A nanobody against the sulfur-oxidizing protein SoxY

The surface this nanobody covers on SoxY, from Alphaproteobacteria, spans a helix, neighboring loops and a strand face, where hydrophobic side chains lie among charged ones. Every structure and outcome here is computed, and no binding has been measured.

Target sequence: MSNPRLRRRALLTLLALPWPAAAAGLQEAIRDAVGEGAFTEAGITLALPATAENGGQVPLTVQVESPQTEALHVTAIHIFATRNPTPGVASFRLTPLLARAEVQTRIRLAEHQQVIAIAVMSDGTRRRAVAEARVSTGGCLA

Starting nanobody: QVQLQESGGGLVQPGGSLRLSCAASGTSYKFLLMGWYRQAPGKERELVASIDFDDRTKYAESVEGRFTISRDNVKNTLYLQMNSLKPEDTAMYYCRDELIFSWGQGTQVTVSS

This is the structural model for those sequences.
Amino acid sequence: MSNPRLRRRALLTLLALPWPAAAAGLQEAIRDAVGEGAFTEAGITLALPATAENGGQVPLTVQVESPQTEALHVTAIHIFATRNPTPGVASFRLTPLLARAEVQTRIRLAEHQQVIAIAVMSDGTRRRAVAEARVSTGGCLA
Amino acid sequence: QVQLQESGGGLVQPGGSLRLSCAASGTSYKFLLMGWYRQAPGKERELVASIDFDDRTKYAESVEGRFTISRDNVKNTLYLQMNSLKPEDTAMYYCRDELIFSWGQGTQVTVSS
């Protein structure tokens, strides 16, 4: 029979995170997707409407400055939302065969929040863009 | 690359106050999920304060009521206000971006009579 005091102490340590559960979930999702390491804010753009009427289908575009060669290309683009139930919203794998390092898609946003796009480059560097999105009350109820 | 730089450390007497600042390189950087850590000689770095993207804060028990973490979105700067300082608060203080896992360079705080 396992020691319940040891299990409670281990569980309390895990539950005693320095952040609220939603923030800890976002942090872990980013770590799982791209790991730790150097980031830059240059060479990536994230475009989405400042206010979306339909939070179930918010359009967005991520563009990355890249030659798209074997030596330097985007390998992945990850999209996160700071207040969605699941913070990892979408992930895309790219190859140097693509003419442009760009993703156009629609995402689900539960409420007004920040959207984070992270591009992983073939040289291991990462680029981050952040944009705010507001969702009208109609979008939240969809 | 994103680089974080702390400032505002120094020598202060017990009971004194200091305000630490953390600034980021880059024109588009945003402070979303941040922590202040400290490391005394021979000890592990420990988290002393945190702030999330909704301005909710948490504090280590040893500093609660004395330290206040805050963010100025206009100046794009993170702060740690430290009041009622004690000799045991002597440490190197670091800010950290918890979403890109980037550390600042550190600023020394020394509380001594």
């Amino acid at each position: 029979m396992s020691n319940p005091r040891l299990r409670r102490r281990a569980l309390l340590t895990l539950l005693a995170l320095p952040w609220p559960a939603a923030a800890a979930g976002l942090q872990e999702a980013i770590r799982d997707a791209v790991g730790e390491g150097a980031f830059t804010e240059a060479g990536i753009t994230l475009a989405l409407p400042a206010t979306a009427e339909n939070g179930g289908q918010v359009p967005l575009t991520v563009q990355v400055e890249s030659p798209q060669t074997e030596a330097l290309h985007v390998t992945a683009i990850h999209i996160f939302a700071t207040r969605n139930p699941t913070p990892g919203v979408a992930s895309f794998r790219l190859t140097p065969l693509l003419a442009r390092a760009e993703v156009q898609t629609r995402i689900r946003l539960a409420e007004h929040q920040q959207v984070i796009a992270i591009a992983v480059m073939s040289d291991g560097t990462r680029r981050r863009a952040v944009a705010e999105a507001r969702v009208s009350t109609g979008g939240c109820l969809a | 690359q994103v680089q974080l730089q702390e400032s505002g450390g120094g020598l202060v007497q017990p009971g004194g106050s200091l305000r630490l600042s953390c600034a980021a390189s880059g024109t588009s950087y945003k402070f979303l999920l941040m922590g202040w850590y400290r490391q005394a000689p021979g000890k592990e770095r420990e988290l002393v304060a945190s702030i999330d993207f909704d301005d909710r804060t948490k504090y280590a028990e040893s500093v609660e009521g004395r330290f206040t973490i805050s963010r100025d979105n206009v100046k794009n700067t993170l702060y740690l206000q430290m009041n009622s300082l004690k000799p045991e608060d002597t440490a190197m203080y670091y800010c950290r971006d918890e979403l890109i896992f980037s550390w600042g360079q550190g600023t020394q705080v020394t509380v001594s009579s």

Numbering is sequential along each chain, not by an antibody scheme. All swaps are in the binder, and each mutant is compared with the template, the best design so far.

Is predicted binding preserved, improved or reduced by G35P+S50L+R96T? Reduced, and the mutant cannot be placed reliably. In the template, CDR2's Ser50 hydrogen-bonds to the backbone of target Pro18, and CDR3's Arg96 pairs with target Glu36, though it also lies near target Arg31. Leucine and threonine cannot reproduce those bonds, and proline at 35, which only grazes target Trp19, may strain the fold.

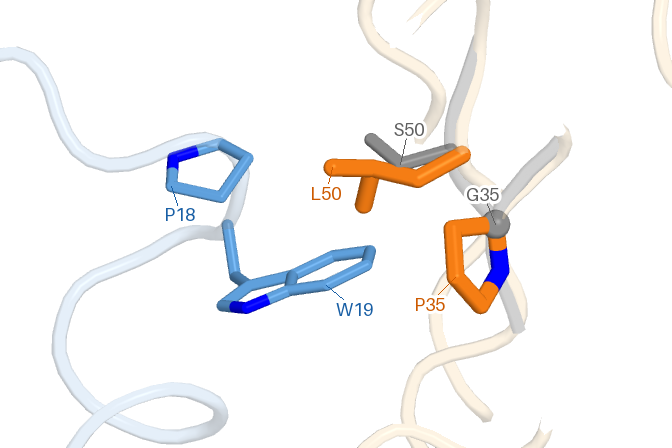
S50L and G35P on the earlier pose near target Pro18 and Trp19, with old side chains gray, new ones orange and target residues blue. Each close-up shows one of several predicted models, with close polar atoms joined by dashes; the text goes by what most predictions agree on, which may be fewer bonds.

Compared with the template, does G35H+L99I+F101W improve modelled binding? Yes, and it becomes the template. In CDR3, position 99 keeps target Ile30 but trades Leu26 and Gln27 for Phe39 and Arg128, while Trp101 lies along target Gln27, Arg31 and Glu36, much as phenylalanine did. His35 makes no lasting contact. The binder shifts, so that its Asp52 pairs with target Arg83, its Phe31 backbone bonds to target Gln114, and its Phe53 leaves the helix. The new seating may matter more than any one swap.

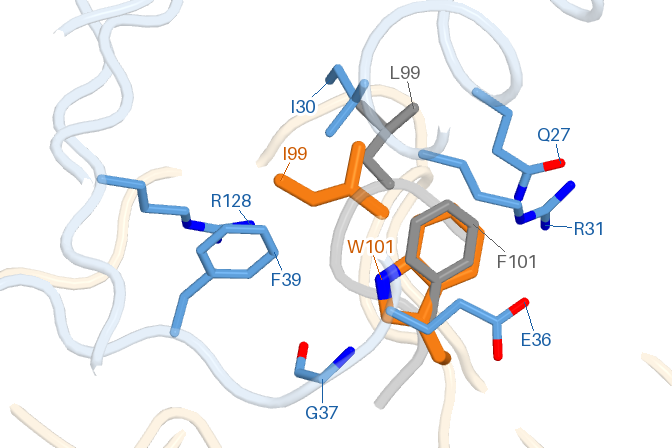
F101W and L99I with target Gln27, Ile30, Arg31, Glu36, Phe39 and Arg128.

Would D52Q+F53V+D97E be worth keeping? No, predicted binding falls sharply and the pose is uncertain. Glutamine removes the charge that CDR2's Asp52 offers target Arg83, and valine lacks the ring that Phe53 lays over target Arg83, His112, Gln113, Gln114 and Glu132. Glutamate keeps the charge of CDR3's Asp97 but may be too long for its salt bridge with target Arg128.

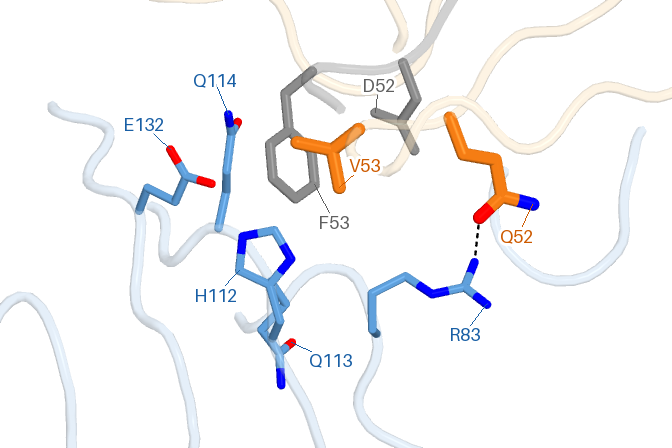
F53V and D52Q with target Arg83, His112, Gln113, Gln114 and Glu132.

Does Y29F+R96I+D97S cost anything in predicted binding? Yes, a great deal, and no dependable pose emerges. CDR1's Tyr29 rests against target Glu41 and loses only a hydroxyl, while binder Arg96 by now just brushes target Gln27. Serine's inability to replace the salt bridge from Asp97 to target Arg128 is a plausible cause, though not an isolated one.

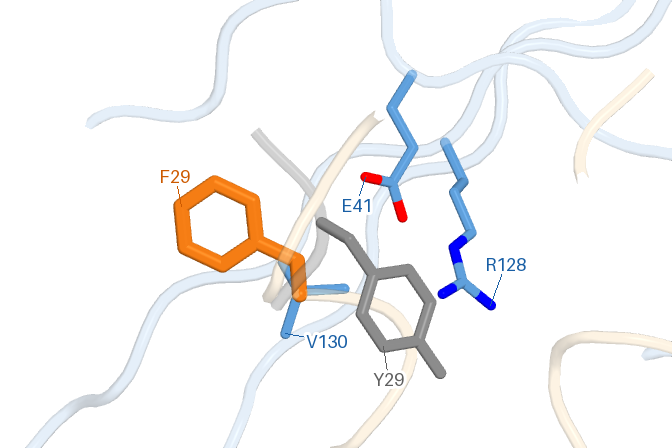
Y29F on the earlier pose, with target Glu41, Arg128 and Val130.

Is the I99L mutant expected to bind less well than the template? No, about as well, and the template keeps Ile99. Leucine still meets target Ile30 and Phe39, exchanging Arg128 for Ile116, while binder Tyr29 loses a backbone bond to target Glu41. This largely hydrophobic patch seems to accept either isomer.

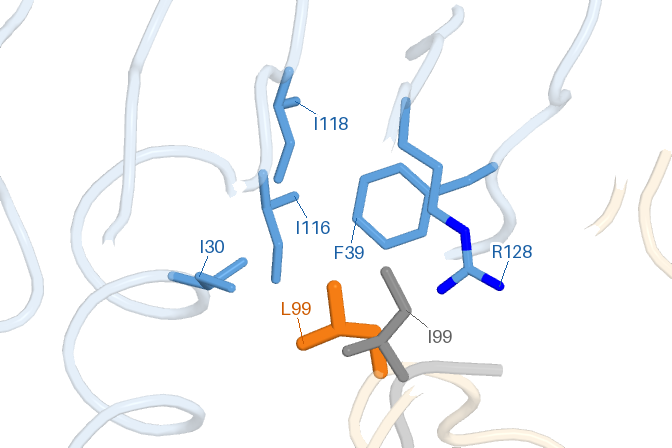
I99L with target Ile30, Phe39, Ile116, Ile118 and Arg128.

Does L32I preserve, improve or reduce predicted binding? It improves it, and Ile32 is carried forward. In CDR1, leucine sits against target Ile116 and Val130; isoleucine keeps both and also reaches Gln114. Branching nearer the backbone probably fits this strand face more closely.

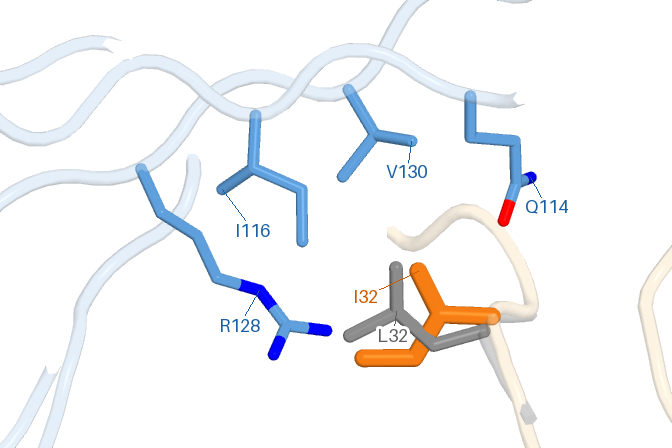
L32I with target Gln114, Ile116, Arg128 and Val130.

Set against the template, does K30Y improve computed binding? No, it declines steeply, leaving the binder's position in doubt. CDR1's Lys30 leans on target Val130. A broad, rigid ring may not fit where that slender chain does, and the swap also removes a positive charge near target acids.

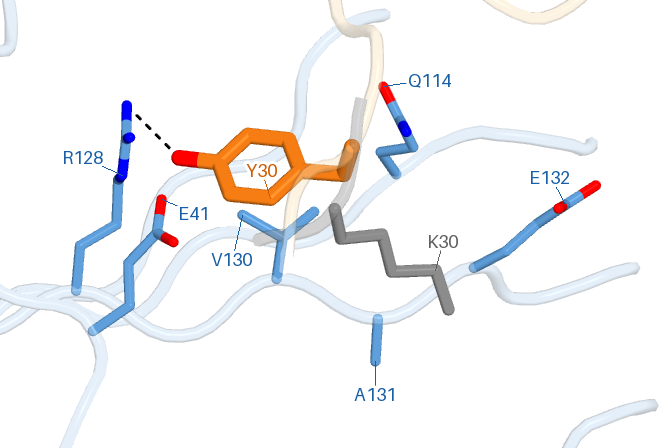
K30Y with target Glu41, Gln114, Arg128, Val130 and Glu132.

If S50R+R56N+Y59F were adopted in CDR2, would it be worth keeping? No, modelled binding is far weaker. Arg50 bonds to the backbone of target Trp19, which serine only skims, Asn56 removes a like charge beside target Arg83, and position 59 stays marginal. But the binder moves, losing the salt bridge from Asp52 to target Arg83 and the backbone bond from Phe31 to target Gln114. Those losses apparently outweigh the gains, including new ones in CDR3.

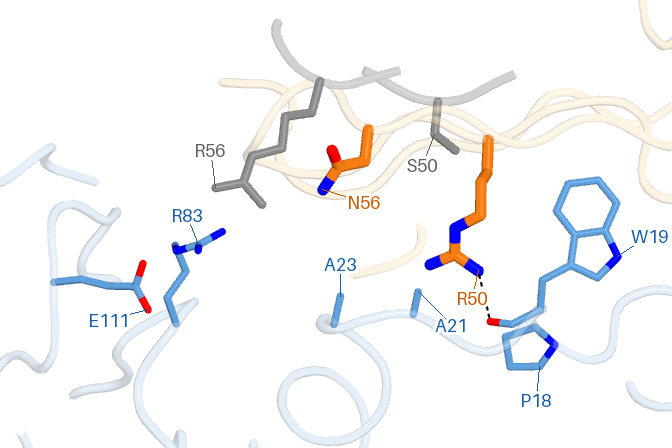
S50R and R56N with target Pro18, Trp19, Arg83 and Glu111.

Is there a cost to K58E? No, predicted binding holds about level, and the template is unchanged. CDR2's Lys58 lies against target Trp19, whereas glutamate hardly reaches it. Neither that contact nor the positive charge appears to contribute much.

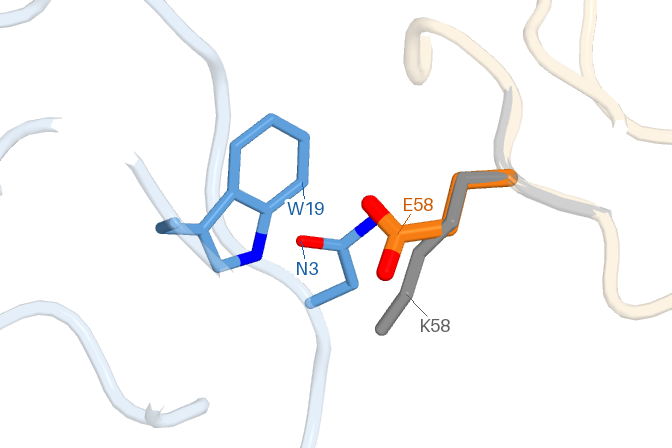
K58E with target Asn3 and Trp19, the old binder laid onto the new pose.

Does K30R+K58Y+W101F bind less well in the model? No, it binds better and takes over as the template. Arg30 gives up lysine's contact with target Val130 and makes a backbone bond to target Glu41. Tyr58 covers target Pro20 as well as Trp19, both good partners for an aromatic ring. Phe101 keeps tryptophan's contacts, and binder Glu98 gains a hydrogen bond to target Gln27. The credit cannot be divided among the swaps.

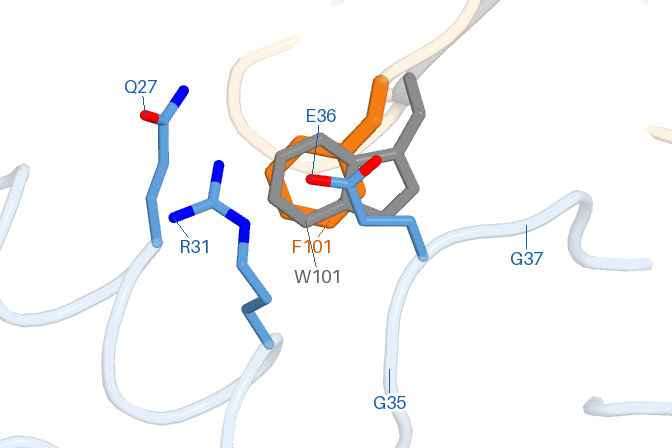
W101F with target Gln27, Arg31, Gly35, Glu36 and Gly37.

Is predicted binding maintained, raised or lowered by R30S+Y58I+I99G? Lowered. Ser30 adds hydrogen bonds to target Glu41 and Arg128, but Ile58 loses target Trp19, and Gly99 has no side chain to fill the space by target Ile30 and Phe39. The binder shifts and its Asp97 parts from target Arg128. The added polar contacts seem not to repay these losses.

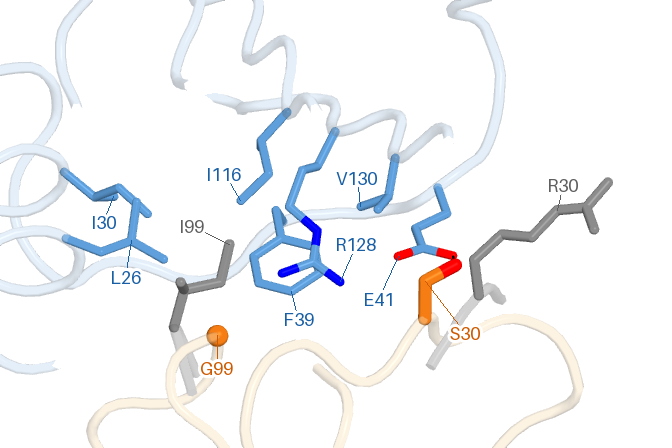
R30S and I99G with target Ile30, Phe39, Glu41, Arg128 and Val130.

Relative to the template, does S28R+D54N+I99Y improve expected binding? No, it drops a long way, with no trustworthy placement. CDR1's Ser28 is peripheral, near target Glu41 and Ala42. Asparagine removes the charge with which CDR2's Asp54 bridges to target Arg83, and tyrosine may crowd the patch by target Ile30 and Phe39 that holds isoleucine or leucine.

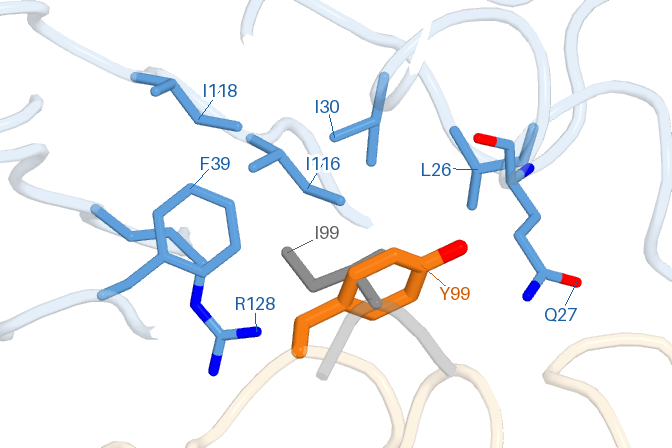
I99Y with target Leu26, Gln27, Ile30, Phe39, Ile116 and Arg128.

Would H35M+E98Y+I100Y be worth adopting? No, predicted binding is much poorer. Met35, like histidine, has no persistent target partner. In CDR3, Tyr98 gives up glutamate's side-chain bond to target Gln27 but reaches Ala23 and Ala24. Tyr100 engages target Phe39, Glu41 and Arg128, where isoleucine only brushes Arg128. Binder Ile99 loses target Phe39, but otherwise the contacts do little to explain so large a decline.

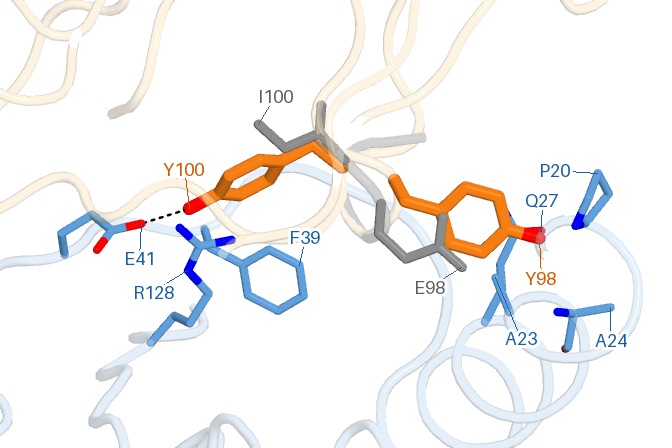
E98Y and I100Y with target Ala23, Ala24, Gln27, Phe39, Glu41 and Arg128.

Does R30I cost any computed binding? Yes, some is lost. Isoleucine touches target Val130, but the backbone bond to target Glu41 disappears, as does a bond from binder Glu98 to target Gln27. Together with the tyrosine result, this suggests that position 30 prefers a flexible, positive side chain to a stiff, uncharged one.

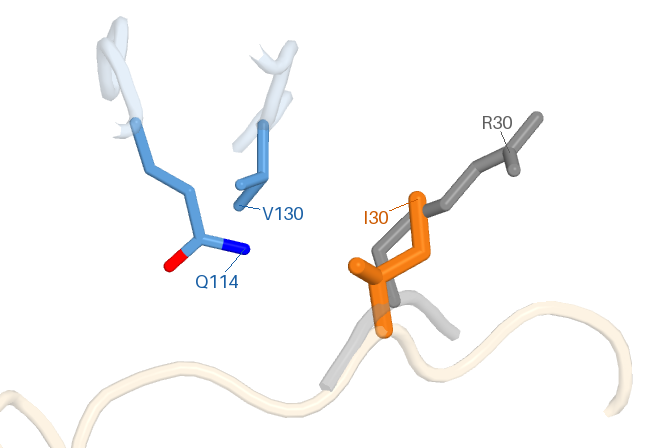
R30I with target Gln114 and Val130.

Is S28I+Y58K+F101Y predicted to bind less well? Yes, far less well, and its pose is unreliable. Ile28 puts a hydrophobic group at the edge near target Glu41, Lys58 removes the ring from target Trp19 and Pro20, and Tyr101 adds a hydroxyl beside target Gln27, Arg31 and Glu36. Earlier templates carry Lys58 and even Trp101, so the size of the loss is hard to explain.

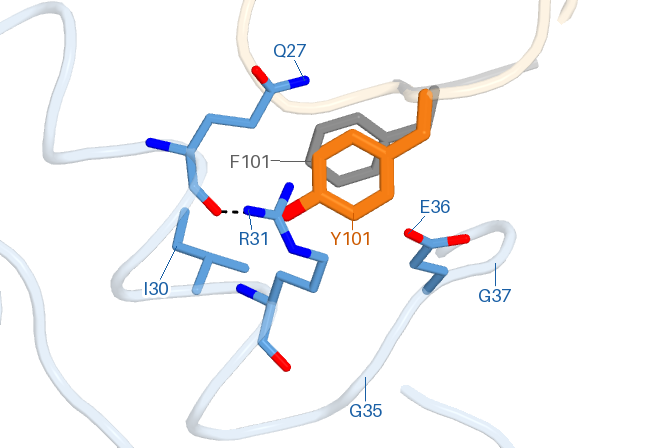
F101Y with target Gln27, Ile30, Arg31 and Glu36.

What does I32L+R56E+Y58K do to modelled binding? It reduces it greatly, and no clear pose remains. Leu32 undoes the favorable swap beside target Gln114 and Val130, and position 58 again loses its ring. Binder Arg56 lies near the like charge of target Arg83 but bridges to target Glu111, so glutamate may simply exchange one repulsion for another.

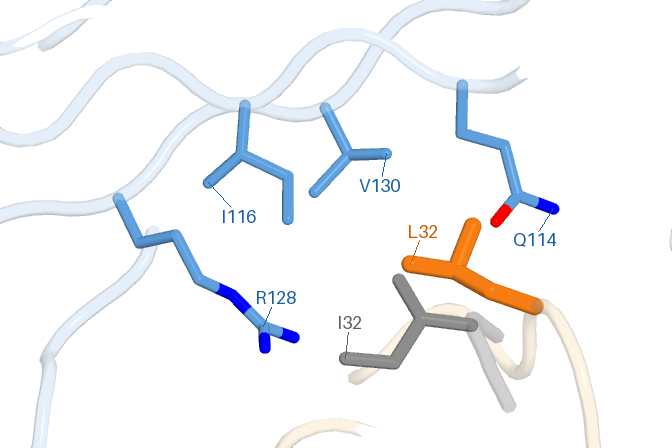
I32L with target Gln114, Ile116, Arg128 and Val130.

Does Y29D+R56K+F101G improve on the template's predicted binding? No, it falls far short. Asp29 loses tyrosine's contact with target Glu41, perhaps repelled by it. Lys56 stays near the positive target Arg83 without bridging to Glu111, and Gly101 leaves target Gln27 and Arg31 uncovered. New hydrogen bonds from binder Ser28 and Ser50 apparently do not compensate.

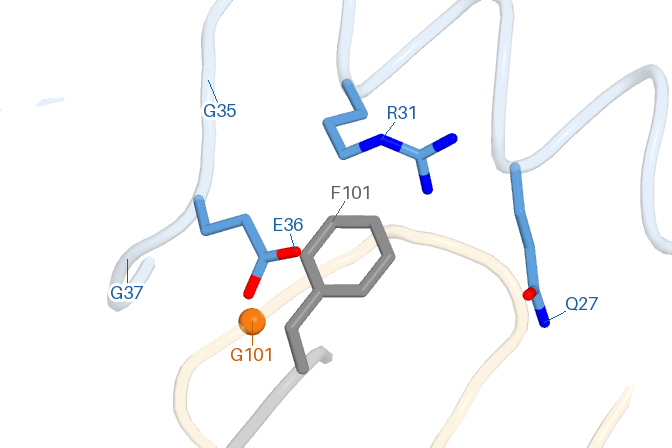
F101G with target Gln27, Arg31, Gly35, Glu36 and Gly37.

If T57I+Y58W+F101E were adopted, would it earn its place? No, expected binding declines heavily and the placement is doubtful. CDR2's Thr57 has no regular target contact, and tryptophan enlarges the ring facing target Trp19 and Pro20. Glu101 replaces an aromatic surface with a negative charge near target Glu36, a plausible liability despite the nearby Arg31.

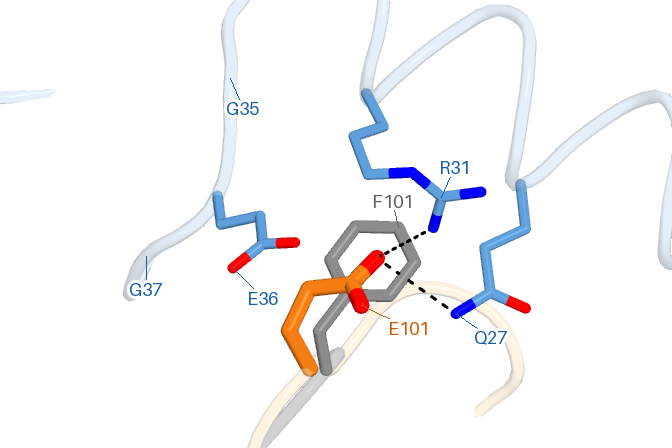
F101E with target Gln27, Arg31, Gly35, Glu36 and Gly37.

The best design overall is the template formed by K30R+K58Y+W101F. It differs from the start by K30R+L32I+G35H+K58Y+L99I, is predicted to bind far better, and has a confidently modelled interface.

Final nanobody: QVQLQESGGGLVQPGGSLRLSCAASGTSYRFILMHWYRQAPGKERELVASIDFDDRTYYAESVEGRFTISRDNVKNTLYLQMNSLKPEDTAMYYCRDEIIFSWGQGTQVTVSS

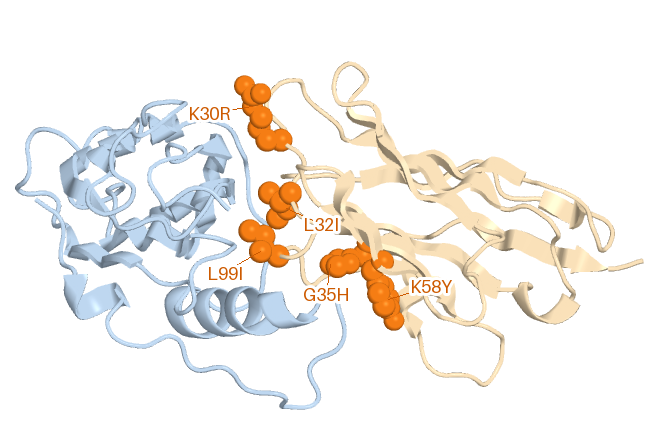
The whole final complex, with the target pale blue, the binder pale orange and side chains that differ from the start as orange spheres.

For this target, the predictions favor acidic binder residues facing its arginines: Asp52 and Asp54 at Arg83, and Asp97 at Arg128. They favor isoleucine at binder position 32 against target Gln114 and Val130, and isoleucine or leucine at 99 against target Ile30 and Phe39. The best design also sets Phe53 by target His112 to Gln114, Tyr58 on target Trp19 and Pro20, and Phe101 along target Gln27, Arg31 and Glu36, where tryptophan also serves. Its polar contacts include Glu98 to target Gln27 and Arg56 to target Glu111, and position 30 does best with arginine or lysine.

The predictions argue against tyrosine or isoleucine at binder position 30. Less certainly, since these swaps come in groups, they argue against neutralizing the aspartates, stripping the rings from 53 or 101, and putting glycine or tyrosine at 99. Extra hydrogen bonds appear to be a poor trade when the salt bridges and close hydrophobic fit are lost.